# Fitting a nanobody to a SET domain surface

The site poses a mixed chemical problem. Tyrosine, tryptophan and phenylalanine rings offer surface to bury, but they lie among charged side chains and backbone groups that need hydrogen-bond partners once water is displaced. The target is a SET domain-containing protein from a Methylobacteriaceae bacterium, and the binder is a nanobody.

Target sequence: MLYVAPSGIHGVGVFTSASIAKGSAIRLFARGDYRFTPRPVGVAQRYCVETNRPAGGYWRPRDFHRMSIGYYLNHHDRPNVQACLWRALRRIEPGEELTIDYARLWPPSRGRPKRKSQ

Starting nanobody: QVQLQESGGGLVQAGGSLRLSCAASGRTFGIYATGWFRKAPGKEREFVAAIRLVGDGTYYADSVKGRFAFSRDNAKNTVYLQMNSLKPEDTAVYYCVAKDLSDDEYDDFFFTDYWGQGTQVTVSS

The predicted pose of the binder on its target:
């Protein structure tokens, strides 16, 4: 089970209550954590993402308390989770904080990516 | 579609300061994470700093910790990299990056990467 708790790295972080085997896929992001809104208001405005829908609109967090747990991952230079693939890089023991290397969110082979769609 | 445009680069003497800006057009910076990379001639691309969407977590490469400060202004769709105590080894092209939540074609959910064009920072001794 994954949970959010105070982190020794920064603010809050992601933790496990059970062991996670090396190479295991970790369910950090789930469909339904965001919902469509034509117009975000209040605090939600900070966390909305514009859609590509022809009518416009935004993806907003369904519940600030219940955003995908992967959004709370902290960085570590020697991480235990592989960024982007979201797999355990090694066995992770109960009570350990799950971390990623934020530098690996943008793979090295994409030093100057081509951003043109179509 | 996010477009990222960096500014604020230039020539500065060692020990000096610069503030880089990265303005986003299209979507907002309310994405999973935004960051800065740099590329110097003859070297591989190097991570500089990142900030996550939730909780304002900010992370720095060891080579810049204590000298650089990354911040975000969501109202202006802009992120900043304040670079202090600059050294000749900080000379590089600096790129703003974002990891976007989705390329939504009616309810798909996945991540997309965006890169700015880069801004040159040159630190002379």
């Amino acid at each position: 089970m994954l949970y959010v708790a105070p982190s020794g790295i920064h603010g809050v972080g992601v933790f496990t209550s059970a062991s996670i085997a090396k190479g295991s896929a970790i369910r950090l992001f789930a469909r339904g954590d965001y919902r469509f809104t034509p117009r975000p208001v209040g605090v939600a405005q900070r966390y909305c993402v514009e859609t590509n829908r022809p009518a416009g609109g935004y993806w907003r967090p369904r519940d600030f308390h219940r955003m995908s747990i992967g959004y709370y991952l902290n960085h570590h230079d020697r991480p235990n989770v592989q960024a982007c693939l979201w797999r355990a890089l090694r066995r992770i023991e109960p009570g350990e904080e799950l971390t990623i290397d934020y530098a690996r969110l943008w793979p090295p082979s994409r030093g100057r990516p081509k951003r043109k769609s179509q | 579609q996010v477009q990222l445009q960096e500014s604020g680069g230039g020539l500065v003497q060692a020990g000096g300061s610069l503030r880089l800006s990265c303005a986003a057009s299209g979507r907002t910076f309310g994405i999973y994470a935004t960051g800065w990379f740099r590329k110097a001639p003859g070297k591989e691309r190097e991570f500089v700093a990142a900030i996550r969407l939730v909780g304002d977590g900010t992370y720095y490469a060891d080579s810049v910790k204590g000298r650089f400060a990354f911040s975000r202004d969501n109202a202006k769709n802009t992120v900043y990299l304040q670079m202090n105590s600059l050294k000749p080894e900080d000379t590089a092209v600096y790129y703003c990056v974002a990891k976007d939540l989705s390329d939504d074609e009616y309810d798909d959910f996945f991540f997309t990467d965006y890169w700015g064009q880069g801004t040159q920072v040159t630190v002379s001794s």

All structures and outcomes here are computed predictions, and real binding may differ. Numbering runs sequentially along each chain, without an antibody scheme. Each candidate is made from the template, meaning the best design so far.

## 1. G35→W/F109→Y

On the matter of G35→W/F109→Y, predicted binding suffers badly. In the template, G35 in CDR1 grazes target W106, and F109 in CDR3 rests on target F29. The candidate has no reliable pose. Crowding by the new tryptophan is plausible, but cannot be separated from the effect of the added hydroxyl.

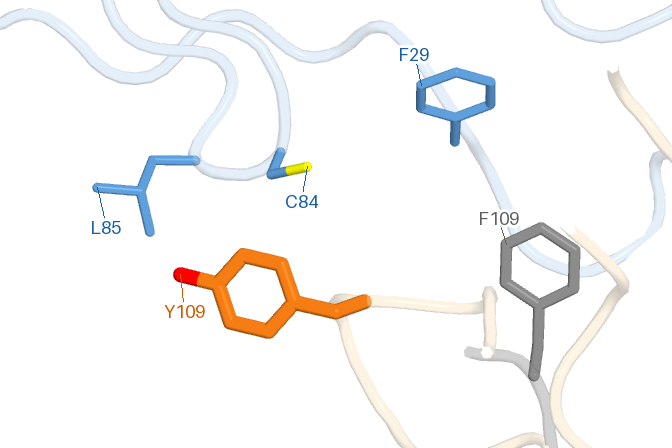
F109→Y laid onto the earlier pose near target F29, C84 and L85, with the old side chain gray, the new one orange and target residues blue. Throughout, dashed lines are the polar contacts of just the one model drawn; only those that persist from model to model count as bonds in the text.

## 2. R52→N/G57→S

Against the template, R52→N/G57→S likely loses heavily on predicted binding. Both positions lie in CDR2. Binder R52 hydrogen-bonds to target N74 and the backbone of V12, Y72 and L73, while binder G57 only brushes target H10. No dependable pose emerges. Shorter asparagine may fail to span that network, though serine could also contribute.

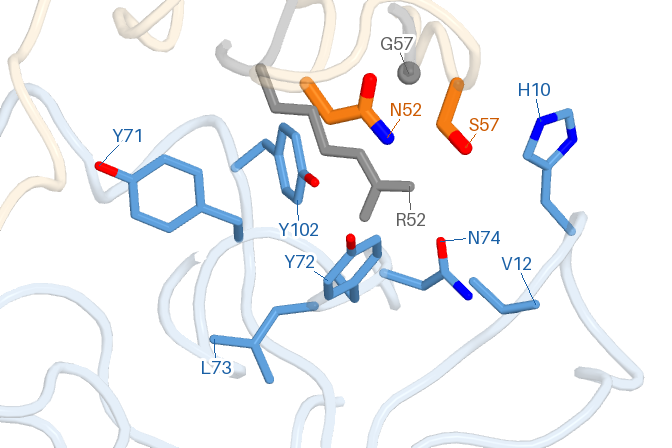
R52→N/G57→S near target H10, V12, Y72, L73 and N74.

## 3. G26→S/R27→T/G35→Q

Relative to the template, G26→S/R27→T/G35→Q is predicted to bind far worse. In CDR1, G26 has no lasting contact, R27 lies against target E50, and G35 sits at the edge of target W106. The candidate cannot be placed with confidence. Enlarging G35 again accompanies a large loss, which suggests limited room without proving it.

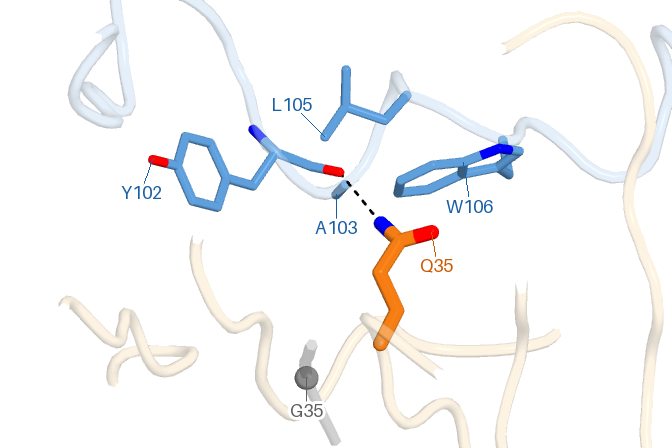
G35→Q near target Y102, A103, L105 and W106.

## 4. Y32→V/A50→P/D104→I

With Y32→V/A50→P/D104→I, modelled binding suffers severely. Y32 in CDR1 nestles among target F29, G70, Y71 and L105, bonding to the G70 backbone. A50 in CDR2 meets target Y102, and D104 in CDR3 skims target N52. No credible pose remains. Valine gives up the ring and proline may distort the backbone, so either could be responsible.

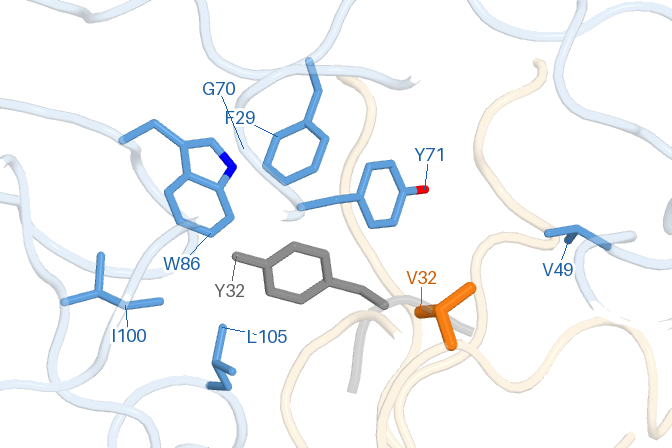
Y32→V among target F29, G70, Y71 and L105.

## 5. R27→H/L53→D

Against the template, R27→H/L53→D is expected to lose by a wide margin. Binder R27 touches target E50, and L53 in CDR2 lies against target Y47 and Y71. The new pose is uncertain. Burying a carboxylate against those rings would probably be costly, although the histidine's share is unknown.

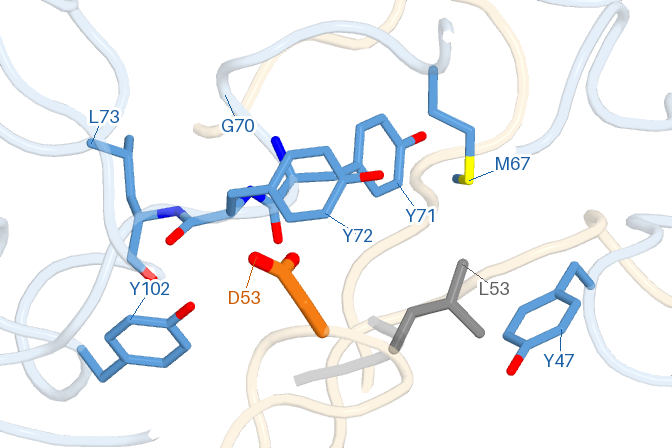
L53→D laid onto the earlier pose near target Y47, M67 and Y71.

## 6. Y59→L

Relative to the template, Y59→L is predicted to bind much worse. Y59 in CDR2 hydrogen-bonds to target N74 and leans on target H75 and Y102. This edit alone leaves no trustworthy pose. Leucine is hydrophobic too, so the patch seems to need a flat ring, a hydroxyl or both.

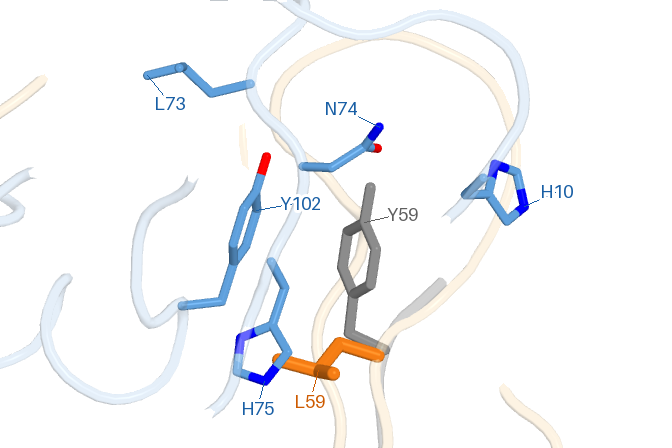
Y59→L laid onto the earlier pose near target N74, H75 and Y102.

## 7. Y32→F/D107→Y

On the matter of Y32→F/D107→Y, predicted binding improves. Binder F32 loses the bond to target G70 and settles against target Y71, I100, Y102 and L105. CDR3 position 107 keeps its backbone bond to target R31, and the backbone of binder G30 gains one to target Y71. Repacking around CDR1 may offset the missing hydroxyl, but neither edit is isolated. This candidate becomes the template.

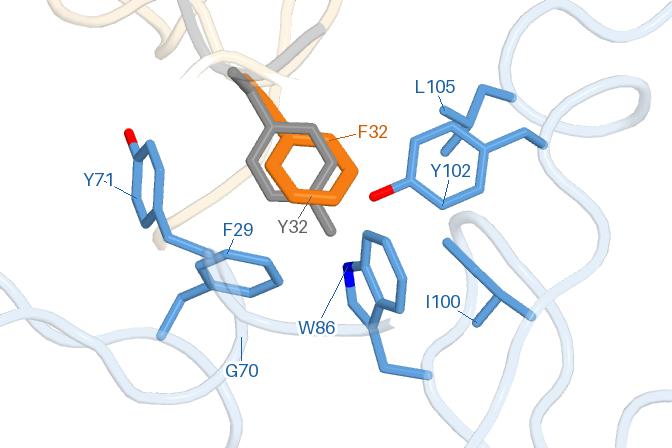
Y32→F among target G70, Y71, I100, Y102 and L105.

## 8. D100→I

Against the template, D100→I likely wins on predicted binding. Neither residue at this CDR3 position holds a steady target contact, but the pose shifts. Binder R27 gains a salt bridge to target E50, and binder F29 trades target W59 for P40 and Q45. Binder G30 loses its bond to target Y71, and binder F32 leaves target I100. The benefit appears indirect, perhaps through loop shape or removal of a charge. The edit is carried forward.

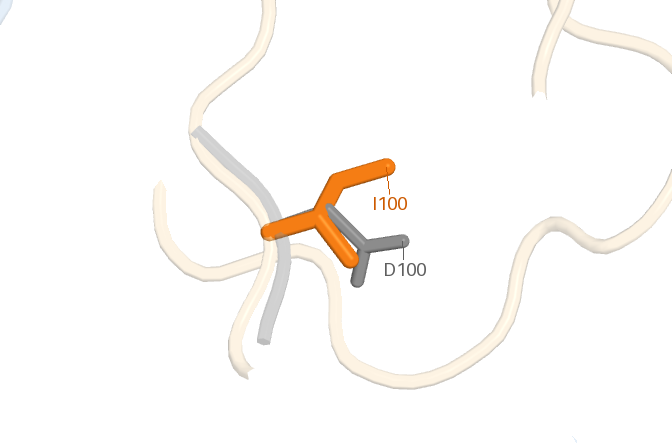
D100→I with the old binder laid onto the new pose and no target residue close enough to draw.

## 9. R52→T/V54→I/E105→F

Relative to the template, R52→T/V54→I/E105→F is predicted to bind about the same. Binder T52 gives up arginine's hydrogen bonds and rests on target Y102, while I54 keeps valine's partners, target M67, Y71 and Y72. In CDR3, position 105 loses backbone bonds to target R31 and N52, but binder D103 gains bonds to target T51 and N52. Arginine is thus replaceable in this combination, possibly through compensation. The template stays.

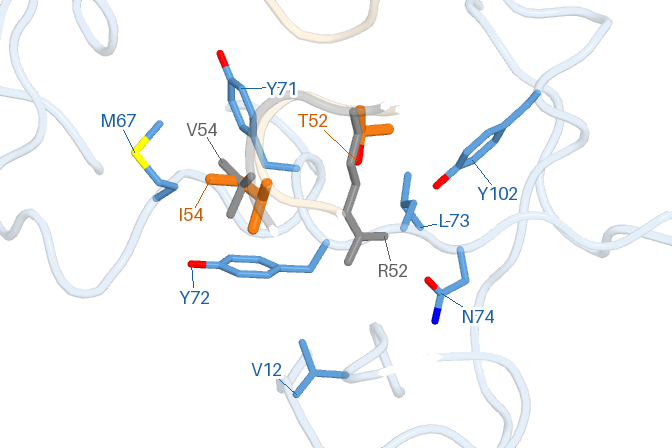
R52→T/V54→I near target M67, Y71, Y72, N74 and Y102.

## 10. Y59→T/F111→V

With Y59→T/F111→V, computed binding suffers. Binder T59 still touches target H75 and Y102, with its hydrogen bond going to target H75 instead of D77. In CDR3, F111 lies against target F29 and W86, whereas valine meets target C84. The lost aromatic packing may outweigh new contacts elsewhere, though both edits could matter.

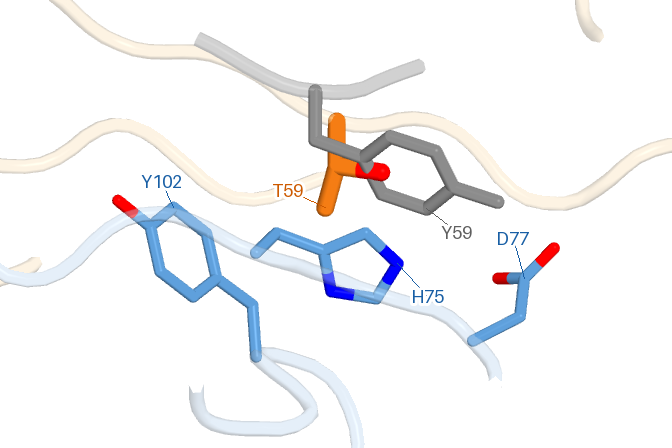
Y59→T near target H75, D77 and Y102.

## 11. F29→Y/R52→H

Against the template, F29→Y/R52→H likely loses on modelled binding. In CDR1, Y29 keeps target Q45 and Y58 but leaves P40. Binder H52 bonds to the backbone of target Y71, replacing arginine's bonds to target Y72, L73, N74 and Y102. Binder V54 also loses target M67. Unlike in candidate 9, the thinner network may go uncompensated.

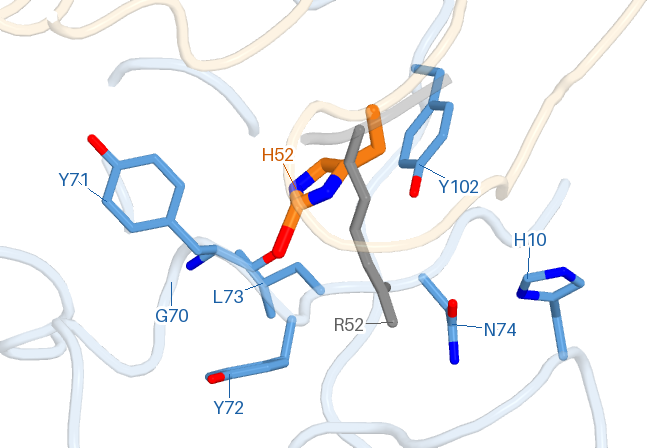
R52→H near target Y71, Y72, L73, N74 and Y102.

## 12. F32→Y/G57→Y/Y107→D

Relative to the template, F32→Y/G57→Y/Y107→D is predicted to bind better. Binder Y32 recovers its bond to the target G70 backbone, and position 107 only grazes target R31 before and after. Binder Y57 covers target H10, N74, H75 and Y102, where glycine offers almost nothing. That ring is a plausible source of the gain, since the other edits undo candidate 7, but it is not tested alone. All these edits enter the template.

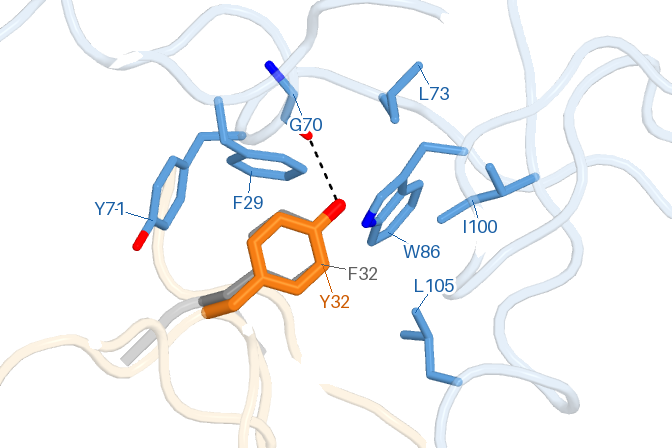
F32→Y among target F29, G70, Y71 and L105.

## 13. R52→N/Y57→S/F109→P

On the matter of R52→N/Y57→S/F109→P, predicted binding suffers greatly. Binder N52 keeps hydrogen bonds only to the backbone of target Y71 and L73, and binder S57 no longer reaches target N74 or H75. Binder F109 spans target A30, R31, Y34, V49 and W59, whereas proline meets just target F29. The pose shifts and the salt bridge to target E50 breaks. Shrinking several well-engaged side chains together probably removes too much interface.

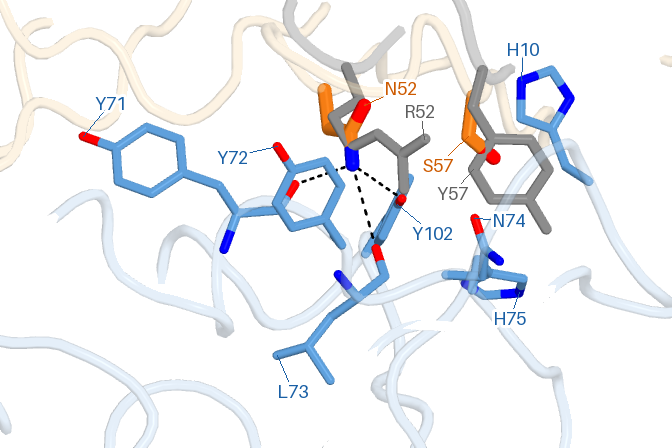
R52→N/Y57→S near target H10, Y71, L73, N74, H75 and Y102.

## 14. F111→G

Against the template, F111→G is expected to lose on binding. Glycine abandons target F29 and W86 and merely brushes target R112. The pose moves, costing binder R27 its salt bridge, although binder F109 and F110 find new contacts. This isolated edit supports the inference from candidate 10 that the ring helps seat CDR3.

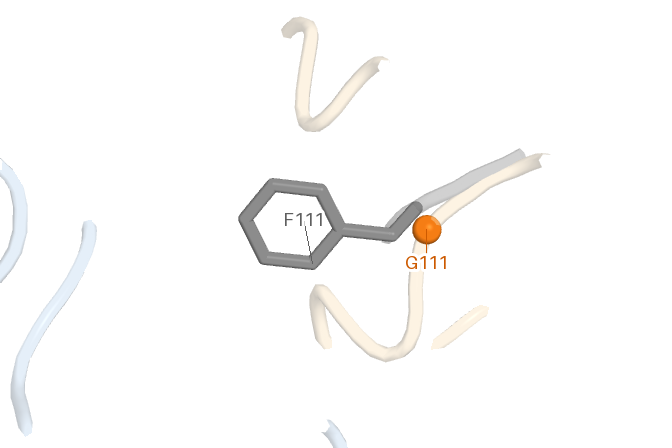
F111→G with the old binder laid onto the new pose and no target residue near enough to show.

## 15. Y106→M

Relative to the template, Y106→M is predicted to bind much the same. Y106 in CDR3 lies on target S117 and Q118 and bonds to their backbone, while methionine only skims target R31. The lost contacts are at the target's chain end, which may be too mobile to contribute much. Binder Y57 also gains a bond to the target H75 backbone. The edit is not kept.

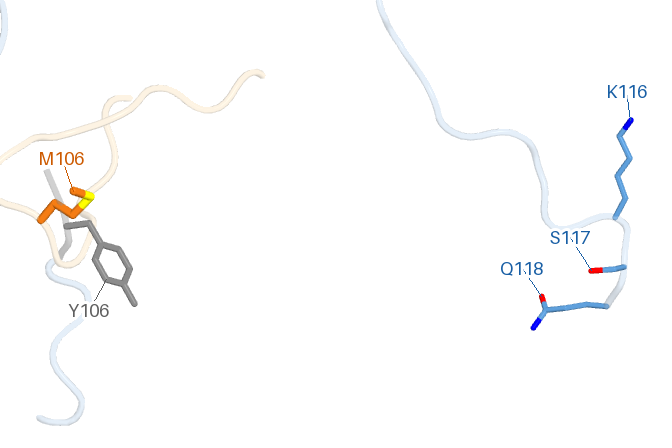
Y106→M near target K116, S117 and Q118.

## 16. D104→S

With D104→S, predicted binding is essentially unaffected. Binder position 104 keeps its backbone bond to target R31 and adds one to target N52. Binder R27 and N74 gain bonds to target Y58 and R46 respectively, without evident benefit. Because this position works through its main chain, the carboxylate seems dispensable. The template stays.

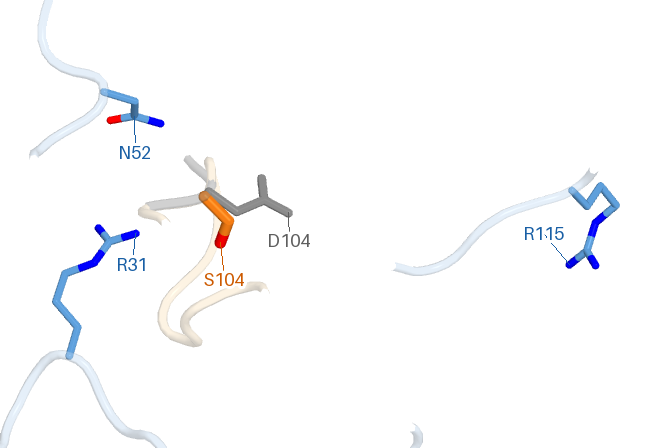
D104→S near target R31, N52 and R115.

## The resulting design

Candidate 12 is the best overall and is predicted to bind far better than the start, with a confidently modelled interface. Its net edits are G57→Y/D100→I.

Final nanobody: QVQLQESGGGLVQAGGSLRLSCAASGRTFGIYATGWFRKAPGKEREFVAAIRLVGDYTYYADSVKGRFAFSRDNAKNTVYLQMNSLKPEDTAVYYCVAKILSDDEYDDFFFTDYWGQGTQVTVSS

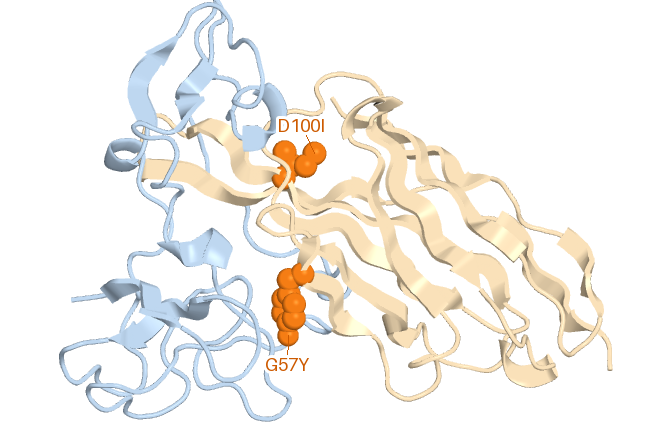
The final complex, with the target pale blue, the binder pale orange and the side chains of G57→Y/D100→I as orange spheres.

## What this target wants

The predictions favor aromatic side chains across the binder's loops. Y57 and Y59 cover target H75 and Y102, tyrosine or phenylalanine at 32 meets target Y71 and L105, and F111 sits on target F29 and W86. Binder F109 covers the patch around target Y34 and W59. Single edits support Y59 and F111 most directly, along with isoleucine over aspartate at binder position 100.

Hydrophobic residues at binder positions 53 and 54 suit the surface around target Y71. Binder R52 supplies a broad hydrogen-bond network, though threonine ties in one combination. Binder A33, F37, V97, K99 and W115 surround target W106, but remain untested. Binder positions 104 and 106 tolerate serine and methionine respectively.

The predictions disfavor removing the rings at binder positions 59 and 111. With less certainty, because those edits come in groups, they also disfavor bulk at 35, an acid at 53, valine at 32, asparagine or histidine at 52, and proline at 50 or 109.